The target is DNA topoisomerase (ATP-hydrolyzing) from Modestobacter sp. Leaf380, possibly a single domain of it.

Target sequence: MVFPETEDDRSSTRRRVRQSAPSTMISPMTTPAKTRRRLEQRVYFLSALAQAGDHRAAVLGIVERSADRAAAVTGLRAQFGWEDLQARAVLSQQLEAWAQDRRADVATDLADARAALADLG

Starting minibinder, the first working design: NSREELKDRFEEHLQLRRDLGGALSLEIMRELFKQLFAKYSKSDIRSVYRELRKKYPDDEEIFEAIKKDVQ

Computed backbone of the complex, before any changes:
Amino acid sequence: MVFPETEDDRSSTRRRVRQSAPSTMISPMTTPAKTRRRLEQRVYFLSALAQAGDHRAAVLGIVERSADRAAAVTGLRAQFGWEDLQARAVLSQQLEAWAQDRRADVATDLADARAALADLG
Amino acid sequence: NSREELKDRFEEHLQLRRDLGGALSLEIMRELFKQLFAKYSKSDIRSVYRELRKKYPDDEEIFEAIKKDVQ
């Protein structure tokens, strides 16, 4: 993906992988500060989702012992040190997010976001 | 200026939802926007909301979810 964008890609993809904002860093209008903020928000949520996927039995056990959603949030925060919104994001996933391919996607996205942050300096 | 900063951060929240999908429920997004809006004037919030709602029709459900917090 050279910058500019282009060719065959447009077609990708269907899934488009999403389209993955392929316009990502093509945008010279994006400042390093805005890029850093976006990546930090991604890492914030992706780190909790990846950790939950790596500790599925612990997450399930906490939820099973909890009387309601608020108790589950409290238990997850105590066990994993997550903030409120991170614990709520973990609880909002559908169980299919724990399939192997989806966990691998989260791990890849997290690694990519961390590498991009490191490259910003 | 504060209006342009709010607009940038608003757009970042919209992009975050597009990137992370189902993990970021509308309830979570509403809370993220409430935290953002606490830092800016009502006038700027209403102005940016109106502008961006027109610019991003595919994000309509988010704009409906935060509508009460803008008014």

Everything here, structures and outcomes alike, is computed rather than measured: each verdict is an in silico prediction of binding, taken from a model's own score for the interface.

The first variant carries two substitutions, D8N in helix 1 and I28F in helix 2. It is level with the working design by the score, so neither is carried forward. D8 had lain against the target's K34 and formed a salt bridge with it; N8, which has no charge, keeps no steady contact. I28 had covered the target's R88 and A89, and the larger F28 reaches F45 and L85 as well. The binder also moves on the target, and D19 trades its salt bridge with the target's R42 for a backbone hydrogen bond. The gains and losses may roughly cancel.

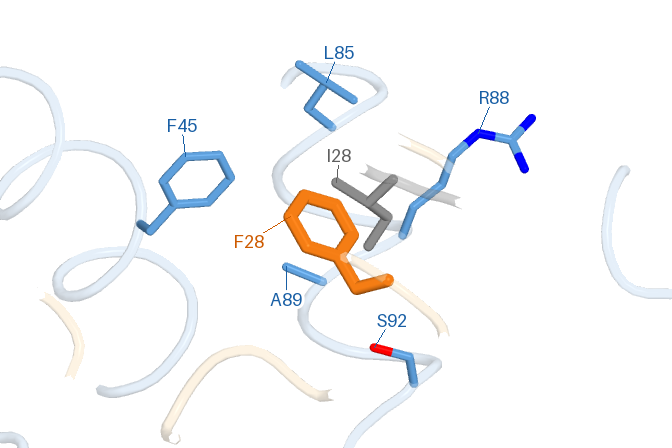
I28F, with the old side chain in gray, the new one in orange and the target's F45, L85, R88, A89 and S92 in blue. Here and below, any dashes link polar atoms that lie close in one sampled model; only those that persist from model to model count as bonds in the text.

Next come E12W and L16Y, both in helix 1. This variant is far inferior by the score, and the working design stays as it was. E12 had paired its negative charge with the target's R37. W12 lies instead against the target's F3, R38 and R42 and hydrogen-bonds to Q41. Y16 keeps L16's neighbors, the target's Q41, R42 and F45, and adds a hydrogen bond to the backbone of Q41. More contacts do not mean a better score here; the lost charge pairing at position 12 is a plausible cost.

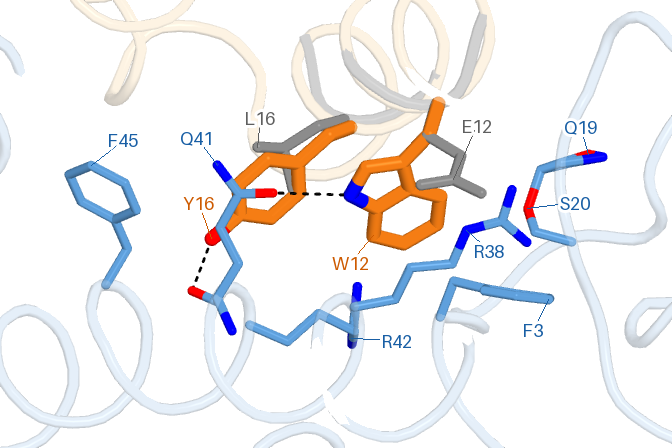
E12W and L16Y, with the old binder laid onto the new pose, near the target's F3, R38, Q41, R42 and F45.

The following variant combines S25A, in the loop between helices 1 and 2, with I66F in helix 4. By the score it is inferior, and both substitutions are dropped. S25 only grazes the target's S92, and so does A25. Position 66 has no steady contact with the target before or after. The contacts do not explain the drop.

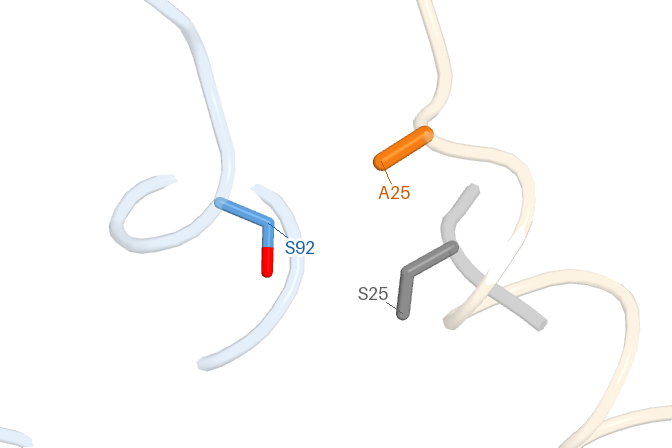
S25A beside the target's S92.

Three substitutions follow: L24R in the loop, and E27Y and L32F in helix 2. The result is far inferior by the score, so the working design is kept. The binder now sits on the target in a different way. L24 had rested against the target's F45, while R24 lies against Q94. E27 had bridged to the target's R69 and R88, and Y27 has no steady partner. F32 loses L32's packing against F45 and L85 and only grazes R88. Replacing a greasy side chain with a charged one, and a charged one with a neutral one, may both work against the original placement.

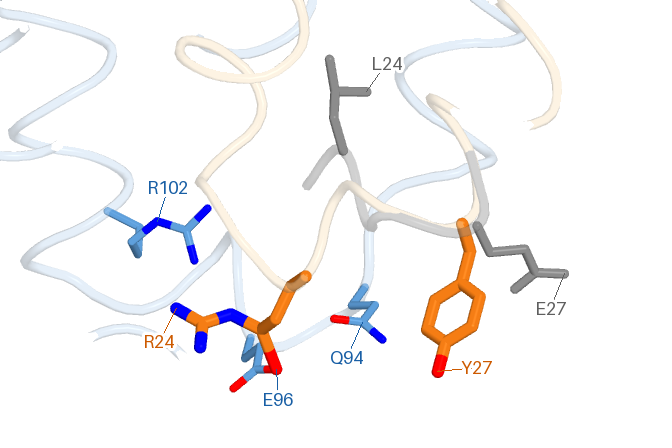
L24R and E27Y, with the old binder laid onto the new pose, near the target's Q94, E96 and R102.

I28A in helix 2 is now tried with I45V in helix 3 and I62V in helix 4. By the score this variant and the working design are about equal, and the working design is retained. The smaller A28 still touches the target's A89 but no longer covers R88. Positions 45 and 62 have no steady target contact in either version. As the binder shifts, S25 gains a hydrogen bond to the target's S92, while D19 loses its salt bridge with R42 and L20 swaps F45 for R42. The mixed contacts fit an even result without proving its cause.

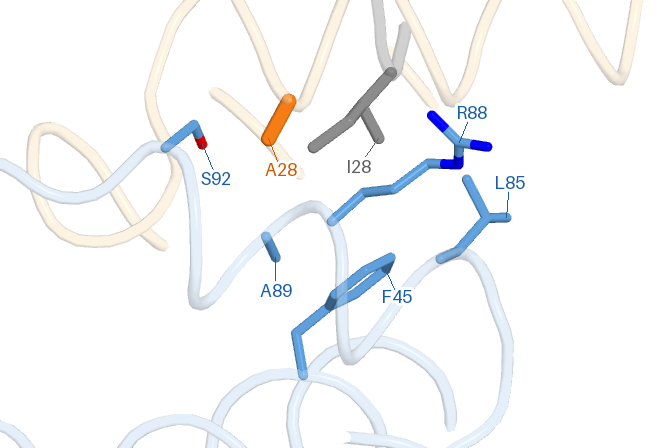
I28A near the target's F45, L85, R88, A89 and S92.

L24V and S25V in the loop are combined with L32F in helix 2. The variant is inferior by the score and goes no further. V24 still rests against the target's F45, and V25 grazes S92 just as S25 did. F32 keeps F45 and L85 and adds Q41. Elsewhere, D19 loses its salt bridge with the target's R42, and A23 no longer reaches L49. Those two losses may outweigh the extra contact at position 32.

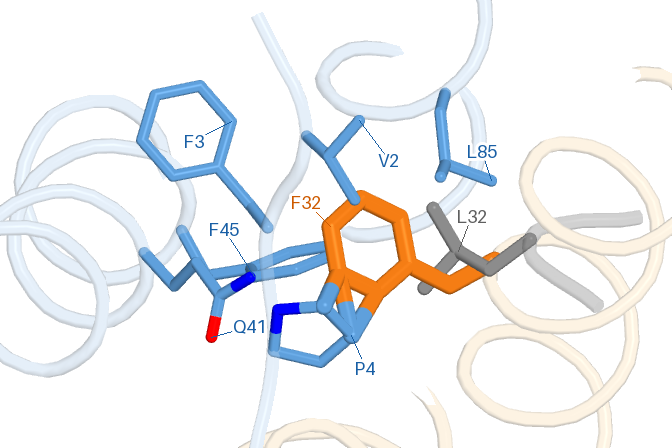
L32F near the target's V2, F3, P4, Q41, F45 and L85.

Another set pairs E12W and D19E in helix 1 with L32E in helix 2. It is far inferior by the score, leaving the working design unchanged. W12 again gives up the salt bridge with the target's R37, this time for R38, R42 and a hydrogen bond to Q41. E19 preserves D19's salt bridge with R42. E32 still lies against the target's L85 but loses F45, perhaps because a charged side chain is a poor match for an aromatic ring.

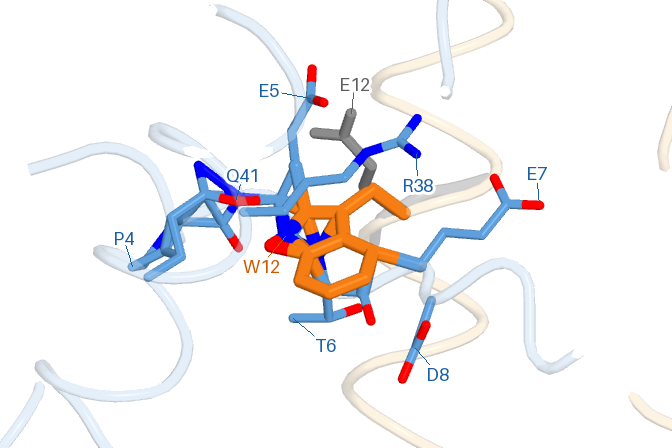
E12W, with the old binder laid onto the new pose, near the target's R38 and Q41 and its segment from P4 to D8.

The next variant has H13R in helix 1, L24Y in the loop and I28F in helix 2. By the score it falls far below the working design, which remains the reference. H13's hydrogen bond to the target's Q41 gives way to a glancing touch from R13. Y24 leaves F45 for A89. F28 keeps R88 and A89 and adds F45 and S92. The shift also takes D8 off the target's K34 and brings the binder's E31 close to D84, where two negative charges should repel. Any of these losses could contribute, and the trial does not separate them.

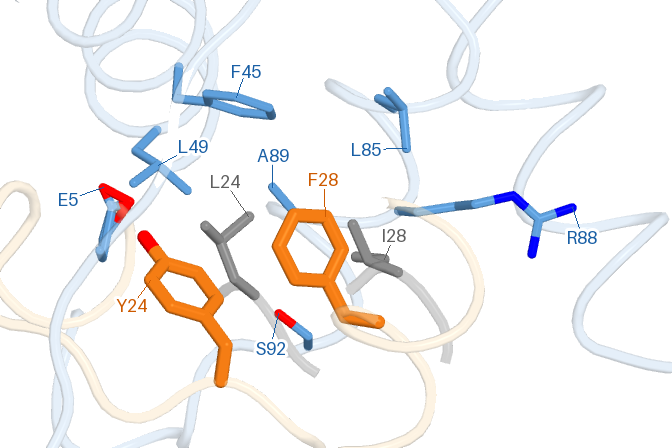
L24Y and I28F near the target's E5, F45, L49, L85, R88, A89 and S92.

Here H13Y in helix 1 meets L24P in the loop. The pair is far inferior by the score, and neither is kept. In the working design H13 hydrogen-bonds to the target's Q41 and L24 rests against F45. For the variant, the model finds no placement it trusts, so the new contacts cannot be read. Proline restricts the backbone, which may matter in this loop, but the trial cannot isolate it from the change at position 13.

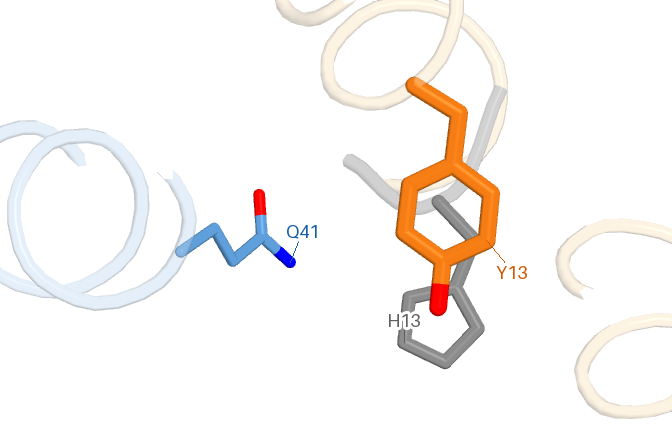
H13Y near the target's Q41.

A23L in the loop now joins I28V and L32F in helix 2. This variant is superior by the score and becomes the working design, with L23, V28 and F32 carried forward together. L23 stays against the target's L49, with a larger greasy side chain than alanine's. V28 keeps R88 and A89. F32 holds F45 and L85 and adds Q41. Around them, S25 gains a hydrogen bond to the target's S92, E31 reaches R88 and Q35 reaches L85, although L20 loses F45. A fuller greasy contact may help, but the three substitutions share the credit.

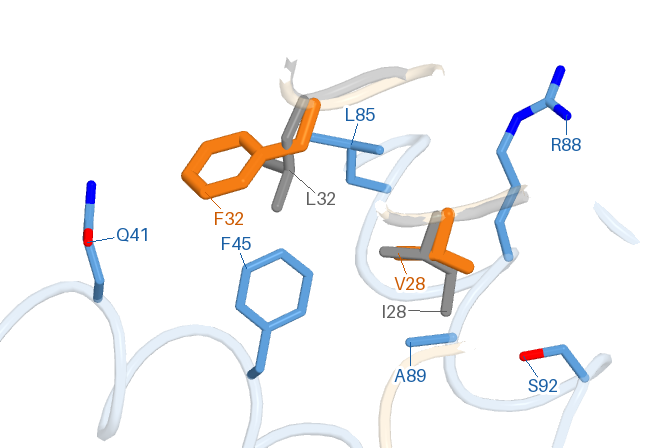
I28V and L32F, with the old binder laid onto the new pose, near the target's Q41, F45, L85, R88, A89 and S92.

On this new background come D8E, Q15V and L16H, all in helix 1. The outcome is far inferior by the score, and none is adopted. E8 still lies against the target's K34, but its salt bridge is now with R37. V15 rests against R38, which Q15 only grazed. H16 keeps Q41 and picks up R38, yet gives up R42 and F45. Losing leucine's greasy contact with F45 is a likely part of the cost.

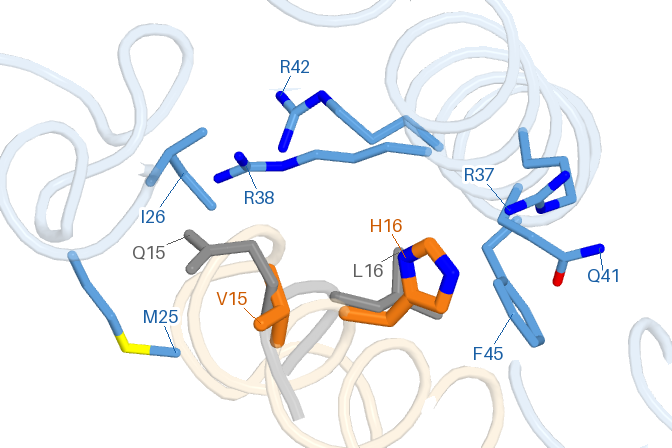
Q15V and L16H near the target's R37, R38, Q41, R42 and F45.

E12D and L20A in helix 1 are tested with Y56K, in a loop further along the chain. The variant is far inferior by the score and is set aside. D12 keeps an acid's charge and actually gains partners, with salt bridges to the target's K34, R37 and R38. But D19 loses its own salt bridge with R38, and A20 no longer reaches L46, which L20 had covered. Position 56 has no steady target contact either way. The smaller side chain at position 20 may be part of the problem.

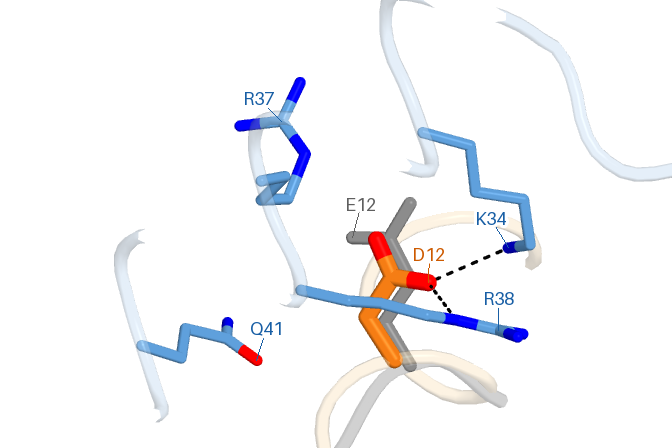
E12D near the target's K34, R37, R38 and Q41.

L16E and R18K in helix 1 are joined by Y56F in the same distant loop. By the score, this one is far inferior, and the working design stands. E16 remains beside the target's Q41, R42 and F45 and hydrogen-bonds to Q41. Positions 18 and 56 have no steady target contact before or after. The shift brings L20 onto F45, but also sets the binder's E31 near the like charge of D84. A charged side chain in leucine's place beside F45 is a plausible weakness.

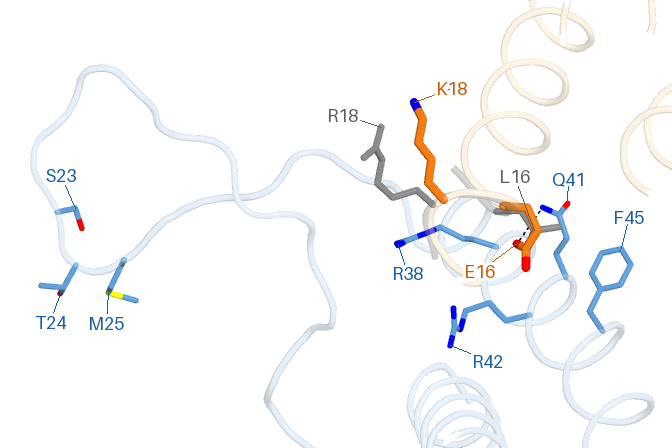
L16E and R18K near the target's S23, T24, M25, R38, Q41, R42 and F45.

Helix 1 takes three substitutions at once: D8A, R9K and Q15E. The variant is inferior by the score, so all three are left out. A8 loses the salt bridge with the target's K34. K9 no longer touches R37, a neighbor of like charge that R9 had rested against. E15 gains a salt bridge with R38, which evidently does not make up the difference. The lost charge at position 8 may contribute, but D8N lost the same pairing earlier, alongside I28F, without a drop.

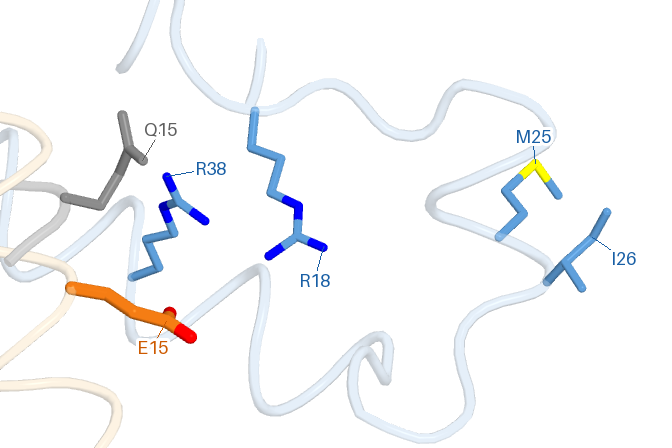
Q15E near the target's R18, M25, I26 and R38.

E12Y, R18T and D19Q also all fall in helix 1. Together they are far inferior by the score, and the working design is unchanged. Y12 swaps the salt bridge with the target's R37 for contact with R38 and Q41 and a hydrogen bond to the backbone of R38. Q19 loses D19's salt bridge with R38 and only grazes R42. Position 18 has no steady target contact in either version. Two acids facing basic residues have become neutral, which probably hurts.

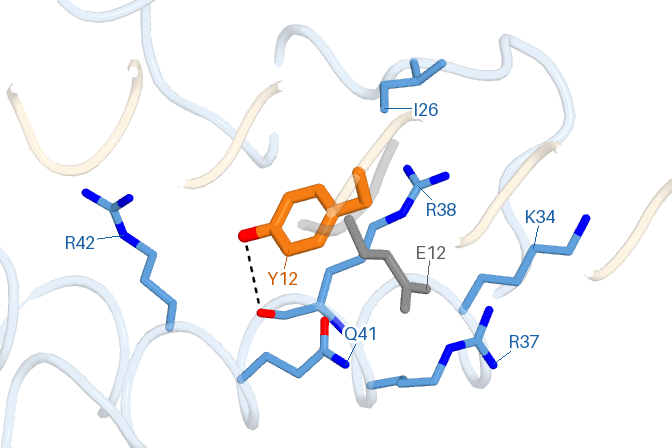
E12Y near the target's I26, K34, R37, R38, Q41 and R42.

Q15E returns, now with Q35F in helix 2. This variant is far inferior by the score and is not kept. E15 merely grazes the target's R38, as Q15 did, and F35 rests against L85, as Q35 did. The binder shifts, but these contacts do not account for so large a drop.

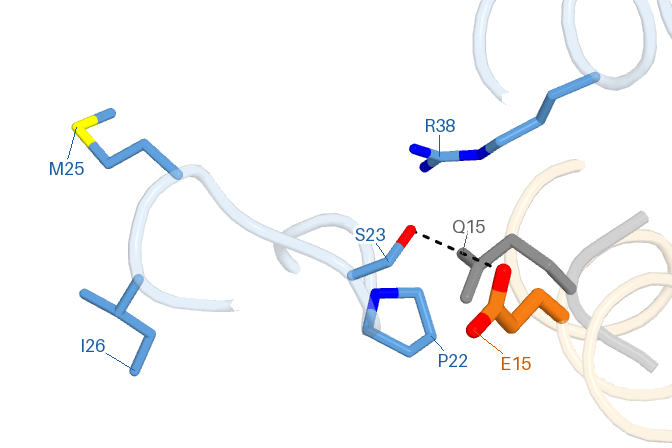
Q15E near the target's P22, S23, M25, I26 and R38.

R18N in helix 1 is paired with V28A in helix 2. By the score the result is far inferior, so V28 and R18 remain. Position 18 again has no steady target contact before or after. V28 had lain against the target's R88 and A89; A28 only grazes L85, A89 and S92. The smaller side chain covers less, though I28A, in other company, cost nothing visible before.

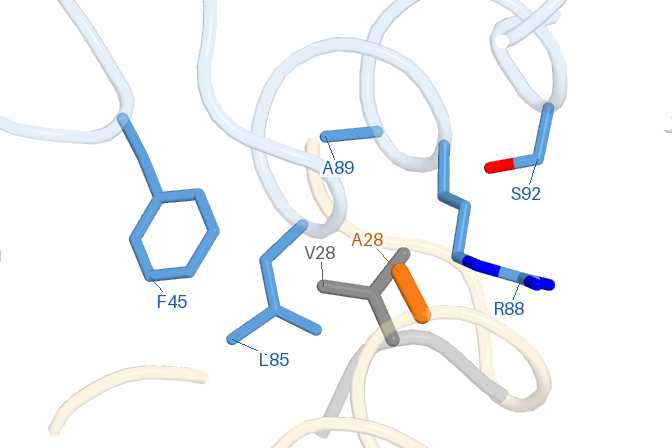
V28A near the target's F45, L85, R88, A89 and S92.

H13G and R17K are both in helix 1. The variant is superior by the score and becomes the working design, carrying G13 and K17 forward. H13 had only grazed the target's Q41, and G13 has no steady contact; position 17 has none in either version. The changes appear elsewhere as the binder shifts: E12 rests more fully against the target's R37, L20 regains F45 and L23 reaches V106, while L16 loses R42 and F32 loses F45. The substituted residues' own contacts do not explain the gain, and the two are not separated.

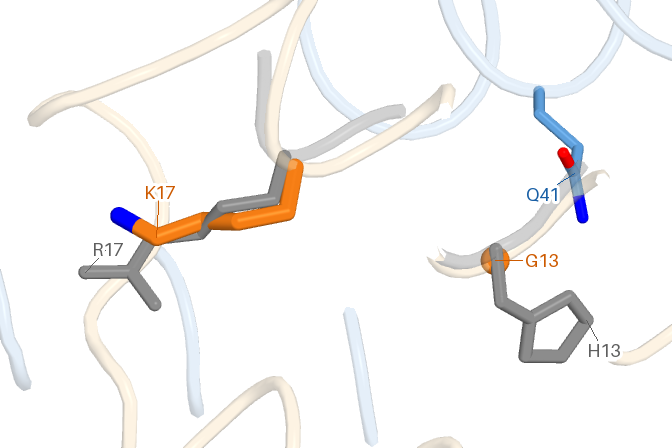
H13G and R17K near the target's Q41.

This last working design is the best overall, and is far superior to the starting design by the score. It differs at five positions: G13, K17, L23, V28 and F32.

Final design: NSREELKDRFEEGLQLKRDLGGLLSLEVMREFFKQLFAKYSKSDIRSVYRELRKKYPDDEEIFEAIKKDVQ

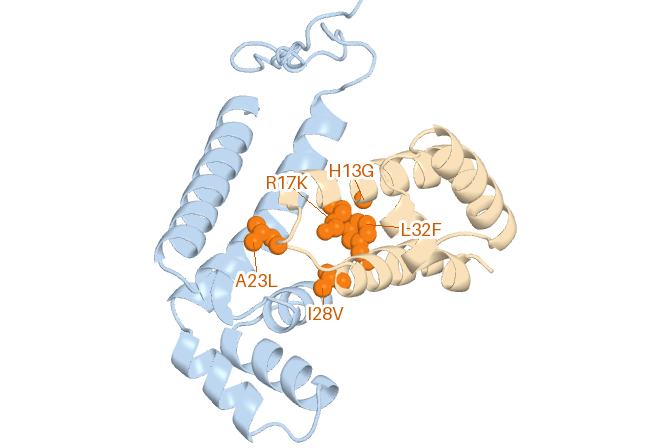
The whole final complex, with the target in pale blue, the binder in pale orange and the side chains that differ from the start as orange spheres.

The predictions favor a binder whose helix 1 presents acids to the target's basic patch. In the final model, D8 pairs with K34, E12 with R37 and D19 with R38. Position 12 has the most consistent record: tryptophan, tyrosine and even aspartate all came with large drops, though never alone. Position 8 is less clear, since asparagine came with no loss.

Between and beyond those acids, the target's F45, L46 and L49 want greasy side chains. L16, L20, L23 and L24 supply them. Tyrosine, histidine and glutamate at 16, alanine at 20, and arginine, tyrosine, proline and valine at 24 all appeared in weaker variants, again always in company.

In helix 2, a medium-sized greasy residue at 28 suits the target's R88 and A89, and V28 is in the best design, although this position tolerates some change. F32 lies against the target's L85; its record is mixed, because the same substitution also appeared in poorer combinations. E27 pairs with the target's R69, and Q35 hydrogen-bonds to D84. Replacing either with an aromatic residue came with a large drop. S25, which hydrogen-bonds to the target's S92, is also best left alone on this evidence.

What to avoid, as far as these predictions go, is a charged side chain in a greasy position facing F45, a neutral aromatic in place of E12, and the assumption that more contacts mean a better score. Position 13 makes the last point well: arginine and tyrosine there came with large drops, while glycine, which touches nothing, is part of the best design.